Scientist: The target is 2-amino-3-carboxymuconate-6-semialdehyde decarboxylase from Nematoda, possibly a single domain of it: MQMDGRMSKFWLPWLVGMPFETTVAVCSVLMGGVLHKFPKLKLCFAHGAGCYPSLKGRVEHGFNVRPDLCAQQCPQPPDQMCRNIYADSLVHDEKSLRMLIDSFGDDKIVLGTDYPFPLGEHEPGHLIETASFLDDRTKRKLLYENCANLLKLNDKLTF

The starting minibinder is: HERMTFEEFLERLMKFFSKNYSDPDDLEELRKLFKYIKNADMLIVVEDKNGKIYVFSFRNDKRQ

A model of the two together, with the target as the first chain:
């Protein structure tokens, strides 16, 4: 269940538990070879792909030093395979957003809500729009274009 | 307001893959892997043989 009940306070199941489950899923997809076997499959992980951006160095090191444990199902390392997944922008912090973009690429981050499109958010896109390190081109990618590309809507979204 | 279990989500996804991919060993391996991701919120976008796009959205209902 929850790691021996220590997560009963401070809303930790949602603040820590959800990102942990997302991180397990990201690592399983990367090292399980899902995108290697199904190259047309596109996956988008909510909540900025959990903790993976902060853990990618540890995961990659593990893959390199214990391939007998980590590389059995995918010939490509996690850093290479992670460029083929999408993550949403729902990280609530400018430094976390920079790490997310550095991890997956600015063409793989979509606007984060409860869904791939901005539904149910009162101020969708505020973090992206106010981020001091983003130029206007990258803001458009994150707010709109990457999601349109993911869903193959470019031909239908003419201005 | 629609809700489905992870098992129902997985079955719909595997039915889609079985219609569009023919290798049963790859399909079973994919099914095993998806059990590790059952608690994550995720979107899966797939394209069939004719280029039609399908979107599968799963949310962990244990949140709240």
């Amino acid at each position: 269940m929850q790691m021996d009940g220590r997560m009963s306070k401070f809303w930790l199941p949602w603040l820590v538990g959800m990102p942990f489950e997302t991180t397990v899923a990201v690592c399983s997809v990367l090292m399980g070879g899902v995108l290697h076997k199904f190259p047309k499959l596109k996956l988008c992980f909510a909540h900025g792909a959990g903790c993976y951006p902060s853990l990618k160095g540890r995961v990659e090191h593990g893959f390199n030093v214990r391939p007998d444990l980590c590389a059995q199902q995918c010939p490509q390392p996690p850093d290479q395979m992670c460029r083929n997944i999408y993550a949403d922008s729902l990280v609530h912090d400018e430094k976390s957003l920079r790490m997310l973009i550095d991890s997956f690429g600015d063409d793989k981050i979509v606007l984060g809500t409860d869904y791939p499109f901005p539904l149910g958010e009162h101020e969708p896109g505020h973090l992206i729009e106010t981020a001091s390190f983003l130029d206007d081109r990258t803001k458009r990618k994150l707010l709109y274009e990457n999601c349109a590309n993911l869903l193959k809507l470019n031909d239908k979204l003419t201005f | 307001h629609e809700r489905m279990t992870f098992e129902e989500f997985l079955e719909r996804l595997m039915k889609f893959f079985s219609k569009n991919y023919s290798d049963p060993d790859d399909l079973e391996e994919l099914r095993k892997l998806f059990k590790y991701i059952k608690n994550a919120d995720m979107l899966i976008v797939v394209e069939d043989k004719n280029g039609k796009i399908y979107v599968f959205s799963f949310r962990n209902d244990k949140r709240q």

Colleague: All structures and binding outcomes here are computed, and none comes from an experiment.

Scientist: The first variant is K62A, in the binder's tail, where the lysine only grazes the target's W14. What happens?

Colleague: Computed binding is essentially unchanged, so the starting design remains our reference. Alanine grazes W14 too, which suggests the long, charged side chain contributes little here.

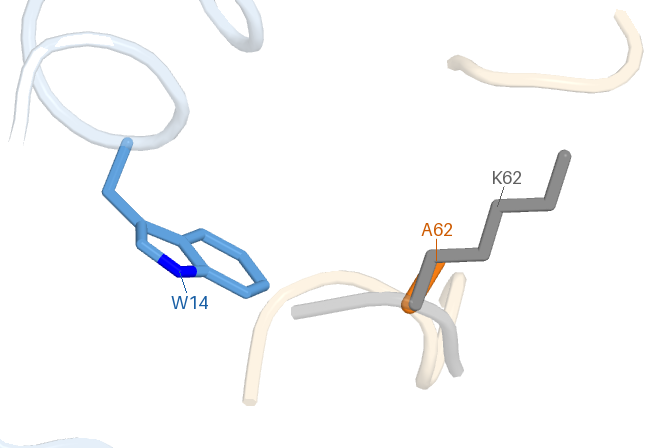
K62A near the target's W14, with the old side chain in gray, the new one in orange and target residues in blue. In every panel, a dashed line is a polar contact in that particular model; the text follows the consensus of the predictions, so the two can differ.

Scientist: What about D26E, M42I and I44L together? The binder's D26 forms a salt bridge with the target's K37. On its first strand, M42 rests against target F45, and I44 against target L41 and L43.

Colleague: Predicted binding holds level, and the reference stays. E26 loses the salt bridge, while I42 and L44 keep their hydrophobic partners and I42 also reaches target L43. The binder's Y36 and R63 pick up contacts too, so gains may offset losses.

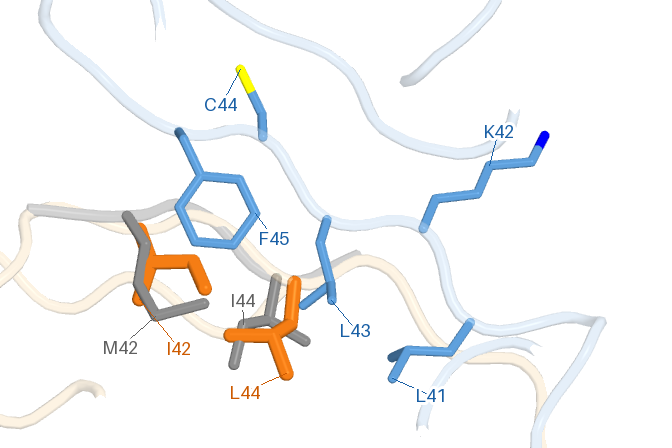
I44L and M42I beside the target's strand from L41 to F45.

Scientist: Next is F17M, in the binder's first helix. The phenylalanine leans on the target's L41.

Colleague: This variant is predicted to bind more tightly and becomes the reference. Methionine settles against target F38, which the binder's D26 now touches as well, although its salt bridge to target K37 goes. A flexible hydrophobic chain may fit this patch more easily than a rigid ring.

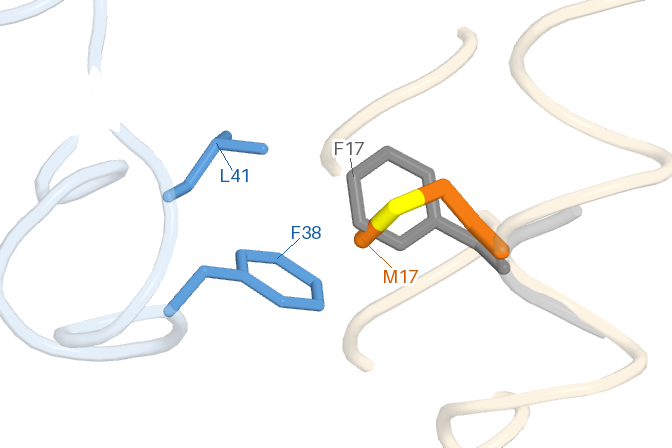
F17M with the target's F38 and L41.

Scientist: And I37Y, in the second helix? The isoleucine sits against the target's A25.

Colleague: Computed binding goes down sharply, so we keep I37. Tyrosine touches target A25, S28 and V29 and hydrogen bonds to the V29 backbone, but the binder's L33 loses target S28. The ring may be too bulky for the two helices to sit well together. Extra contacts need not mean a better fit.

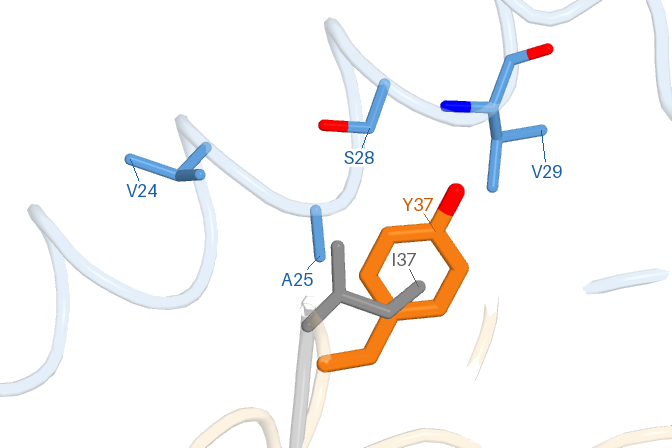
I37Y facing the target's V24, A25, S28 and V29.

Scientist: One helical turn away is L33S. That leucine lies against the target's S28, V29 and V34.

Colleague: The prediction is weaker binding, and the reference stands. Serine only brushes target G32 and V34. A small polar side chain probably cannot cover this largely hydrophobic surface as leucine does.

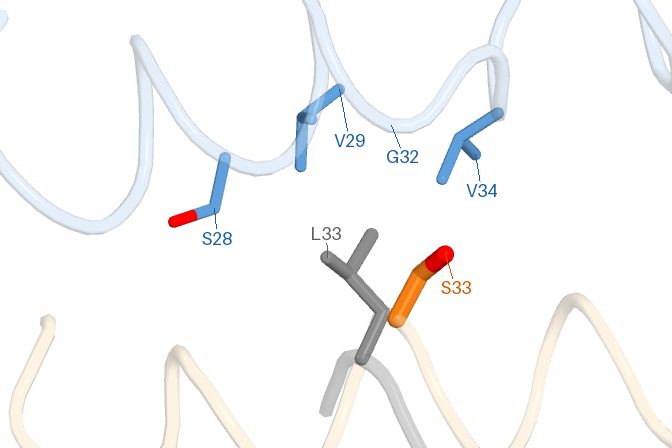
L33S among the target's S28, V29, G32 and V34.

Scientist: Suppose we combine M17Q, N39F and Q64E. The binder's M17 contacts target F38, N39 contacts target E21, and Q64 skims target W14.

Colleague: Computed binding goes down, and none is kept. Q17 has no lasting target contact, F39 stays beside E21, and E64 lies against W14. Losing methionine's hydrophobic contact is a plausible cause, as is setting a ring next to a charged glutamate, but this variant cannot separate them.

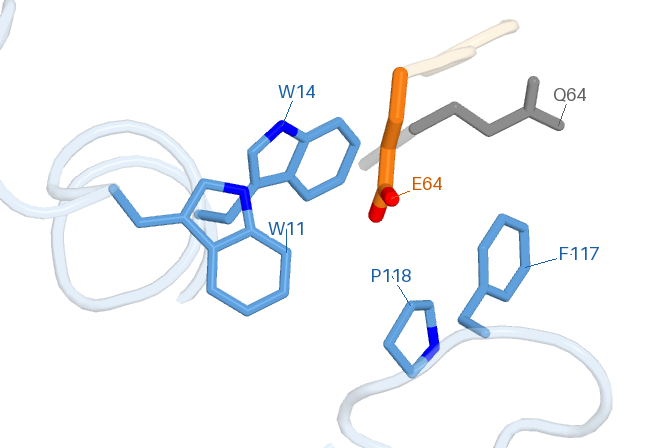
Q64E with the target's W11, W14, F117 and P118.

Scientist: How do I37K, D41E and D61N fare? The binder's I37 touches target A25, D41 makes a backbone hydrogen bond with target A46, and D61 has no regular partner.

Colleague: Together they are predicted to bind more weakly, so the reference is unchanged. K37 brings a charge against the target's nonpolar V24 and A25. E41 keeps the backbone bond and hydrogen bonds to target H47, but comes close to the negative charge of target D114. N61 stays unengaged. Either unfavorable placement of charge could be responsible.

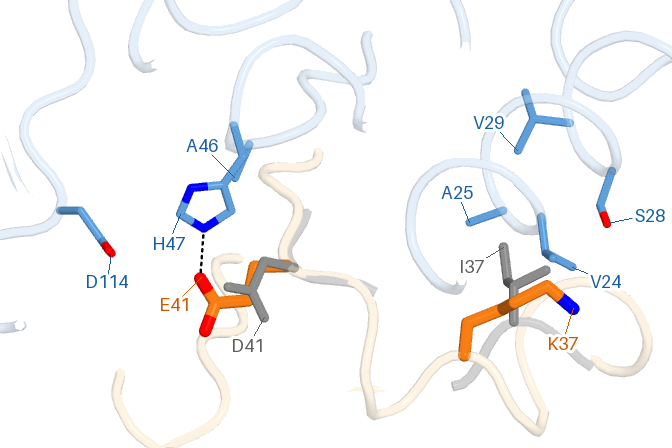
D41E and I37K with target residues including V24, A25, A46, H47 and D114.

Scientist: What does I37P do by itself, again replacing the contact with target A25?

Colleague: Computed binding drops steeply, and I37 stays. The binder has no reliable predicted placement, so there are no new contacts to describe. Proline lacks the backbone NH that a helix uses for hydrogen bonding, and may distort this one.

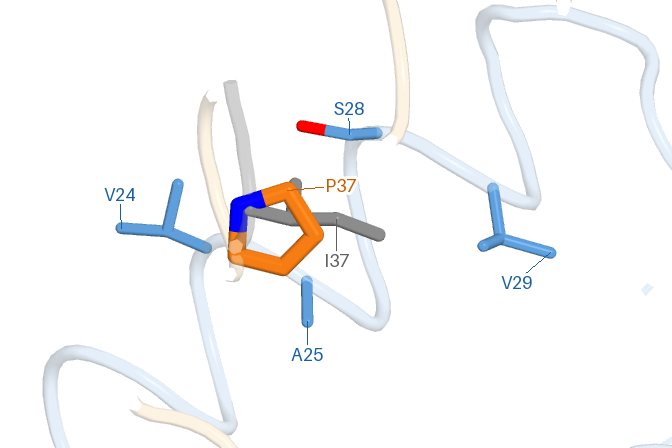
I37P and the target's V24, A25, S28 and V29.

Scientist: Now S22D, I44A and I53V. The binder's S22 is in a loop with no lasting target contact, I44 meets target L41 and L43, and I53, on the second strand, meets target K152.

Colleague: Computed binding goes up, and all three enter the reference. D22 remains unengaged, A44 only skims the target's strand, and V53 touches both L151 and K152 of the target. Elsewhere, binder F34 reaches target L43, binder Y21 hydrogen bonds to the backbone of target K40, and binder D26 regains its salt bridge. Smaller strand residues may let the surfaces settle together, though no single substitution can take the credit.

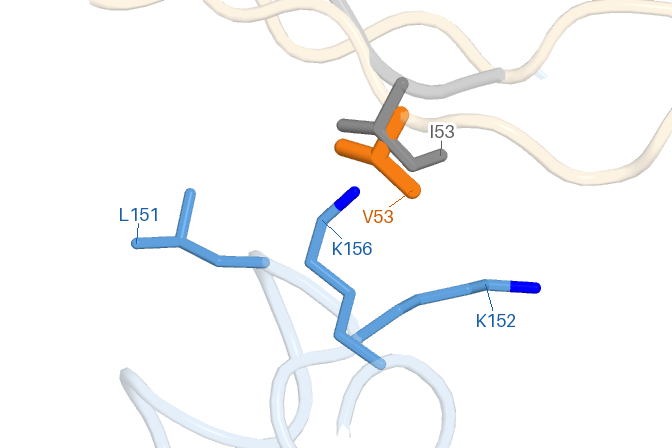
I53V near the target's L151, K152 and K156.

Scientist: Take L13V, Y21S and L27E. The binder's L13 has no regular target contact. Y21 and L27 both touch target F38, and Y21 has that bond to K40.

Colleague: This one is predicted to bind far more weakly and is set aside. V13 grazes target L41. S21 still touches F38 but loses the hydrogen bond, and E27 leaves the interface. Removing hydrophobic cover from F38 is a likely cost, although shortening L13 could also disturb the binder's own core.

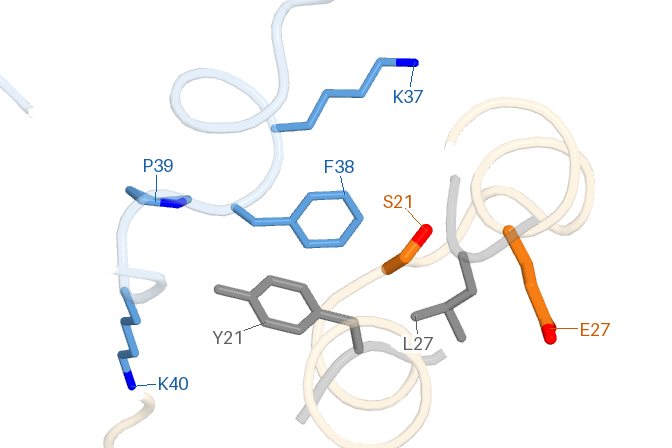
Y21S and L27E by the target's K37, F38, P39 and K40.

Scientist: What about Y36Q, N39T and E47V? The binder's Y36 touches target S28, N39 touches target E21, and E47 forms a salt bridge with target K152.

Colleague: Computed binding falls, so the reference keeps its residues. T39 adds a hydrogen bond to E21, but Q36 loses steady contact, and V47 merely brushes target K40 and K152. The new bond probably cannot make up for the lost ring contact and charge pair.

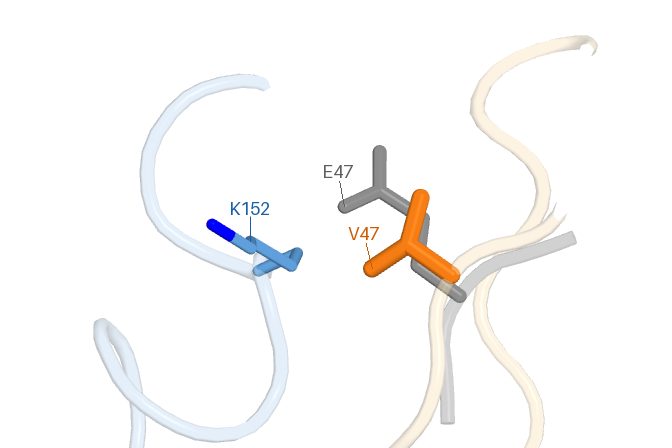
E47V beside the target's K152.

Scientist: Then S57N, on the second strand. The serine has no consistent contact with the target.

Colleague: Predicted binding tightens, making this the reference. Asparagine has no steady target contact either, but other residues shift. Binder D41 gains a backbone hydrogen bond to target T22 and rests against target A46. Binder Y36 moves from target S28 to V24, while binder F34 loses target L43. The effect seems indirect, perhaps through the shape of the binder's strands.

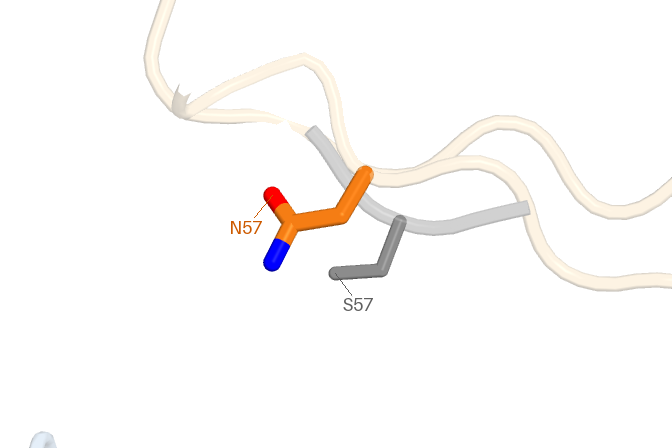
S57N, with no target residue close enough to be drawn.

Scientist: R59L replaces a binder loop arginine that forms a salt bridge with target D114. What follows?

Colleague: Computed binding hardly moves, and R59 stays. Leucine only grazes target M18, and the salt bridge is gone. That charge pair appears dispensable, perhaps because water competes well for it.

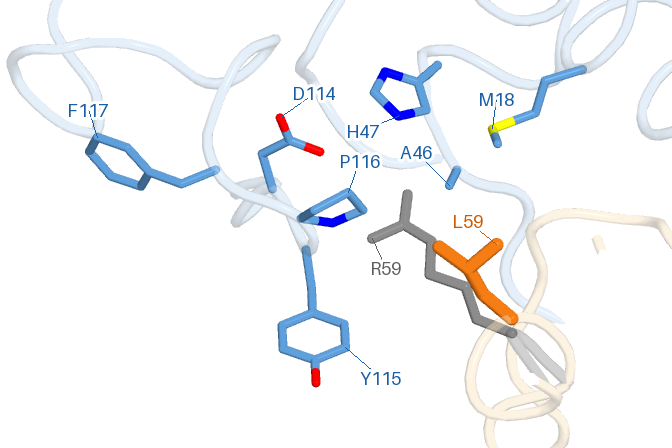
R59L with target residues including M18, H47, D114 and F117.

Scientist: Consider M42I, V55A and R63H. The binder's M42 rests on target F45, V55 lightly touches target L151, and R63 has no regular partner.

Colleague: The variant is predicted to bind more weakly and is not kept. I42 and A55 retain those contacts, and H63 reaches target M18. Farther off, binder M17 loses target L41, and binder Y21 loses target P39 and its bond to K40. That suggests a shift in how the binder sits.

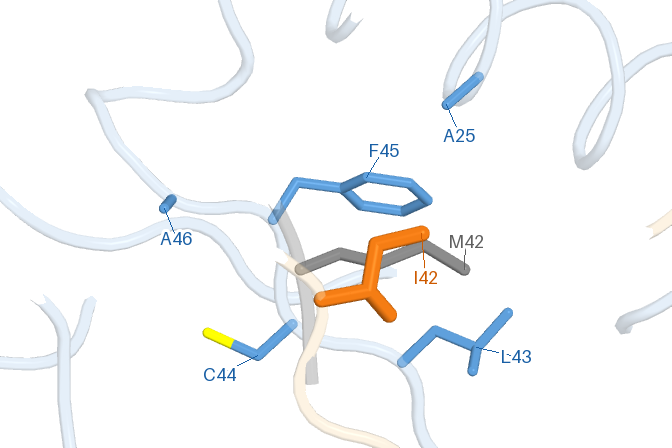
M42I with the target's A25 and L43 through A46.

Scientist: And F58L? That binder loop phenylalanine makes no lasting contact with the target.

Colleague: Computed binding goes down, so F58 stays. Leucine makes none either, yet binder D41 loses its bond to target T22 and its close fit against A46, and binder M17 loses target L41. The ring may support the binder's own structure and so position the residues that do touch.

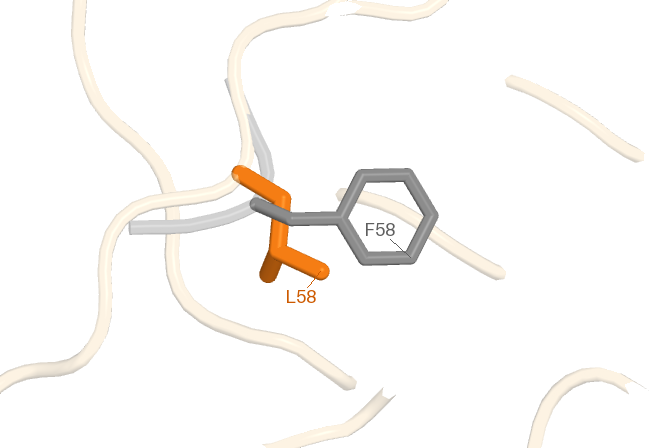
F58L, with no target residue near enough to show.

Scientist: What does M42I do alone, where methionine meets target F45?

Colleague: It is predicted to bind much more weakly, and we keep M42. Isoleucine still touches F45, but the same M17 and Y21 contacts disappear as in the combination with V55A and R63H. Branching next to the backbone may shift how the strand docks. Alongside D26E and I44L in the starting design it brought no net loss, so the cost seems to depend on the surrounding sequence.

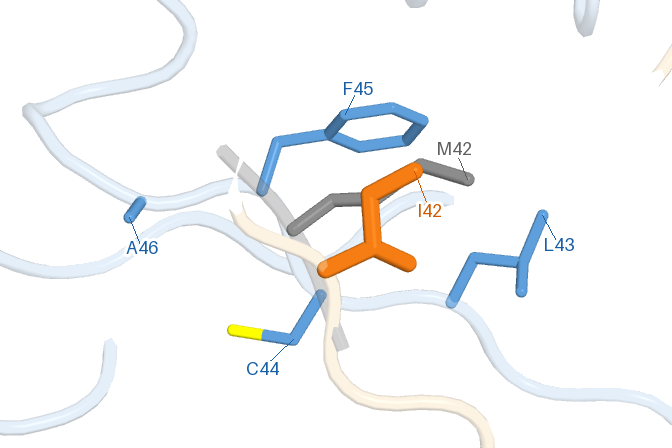
M42I against the target's L43, C44, F45 and A46.

Scientist: Next come V46Y, N60S and K62A. The binder's V46 skims target L41, N60 has no regular partner, and K62 now lies against target F117.

Colleague: Computed binding declines, and the reference holds. Y46 presses against target K40 and L41, while S60 and A62 make no steady contact. Binder Y21 loses target P39 and its bond to K40, and binder D41 loses its bond to target T22. Both the added bulk and the lost F117 contact could matter.

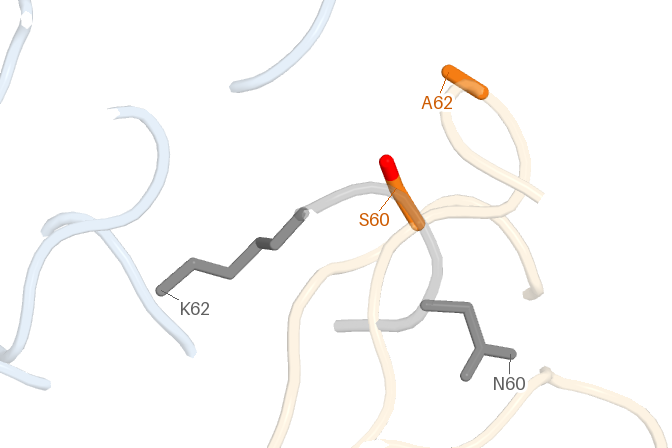
K62A and N60S, with the old binder laid onto the new pose and no target residue close enough to be drawn.

Scientist: And V46Y alone, replacing that light touch on target L41?

Colleague: Predicted binding is weaker, so V46 stays. Tyrosine again meets target K40 and L41, and binder Y21 again loses its P39 contact and K40 bond. Binder E29 also loses its salt bridge to target K37. This substitution is enough to do harm, probably by crowding the loop that Y21 holds.

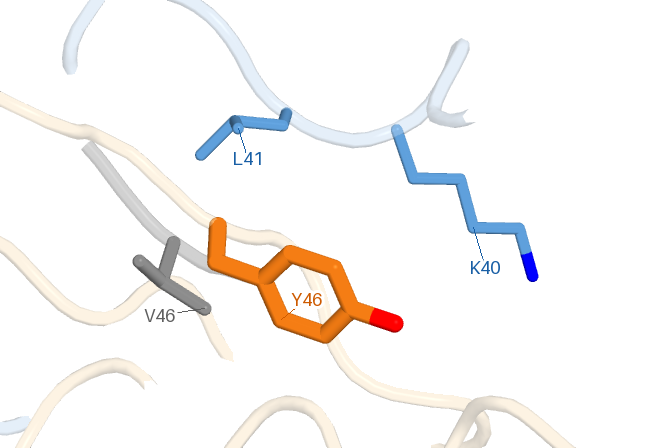
V46Y next to the target's K40 and L41.

Scientist: Which design is best overall?

Colleague: The one carrying F17M, S22D, I44A, I53V and S57N. It is predicted to bind far more tightly than the starting design, with a confidently modelled interface. Its sequence is: HERMTFEEFLERLMKFMSKNYDDPDDLEELRKLFKYIKNADMLAVVEDKNGKVYVFNFRNDKRQ

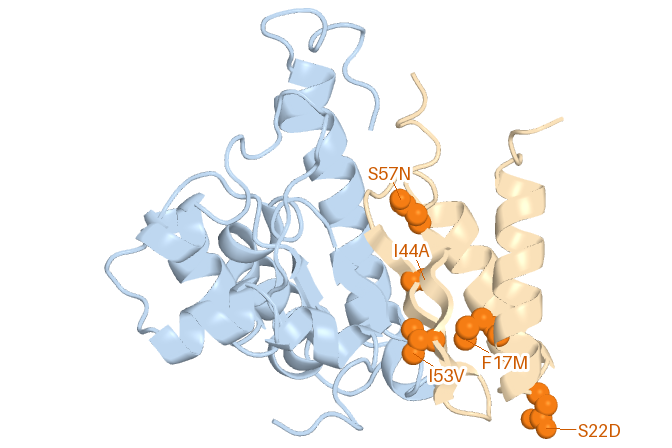
The whole final complex, with the target in pale blue, the binder in pale orange and side chains that differ from the start as orange spheres.

Scientist: So what does this target want from a binder?

Colleague: The predictions favor a paired strand with hydrophobic cover beside it. The backbones of binder D41, L43 and V45 hydrogen bond to target A46, C44 and K42, respectively. Along that binder strand, they favor flexible methionine at 42 against target F45 and compact valine at 46, and they accept alanine at 44. Binder V45 and V53 cover target L151.

Around target F38, the favored binder residues are M17, Y21, L27 and L30, with the tyrosine also bonding to the K40 backbone. The target's helix from A25 to V29 suits medium-sized aliphatic side chains, leucine at binder position 33 and isoleucine at 37. Acidic binder residues at 26, 29 and 47 complement target K37 and K152, though their individual value is not isolated. Away from the interface, binder N57 and F58 are preferred.

The predictions argue against tyrosine or proline at binder position 37, serine at 33, tyrosine at 46 and, in this sequence, isoleucine at 42. More tentatively, they disfavor polar replacements around target F38, and extra contacts that come at the expense of binder Y21's hold on the target's loop.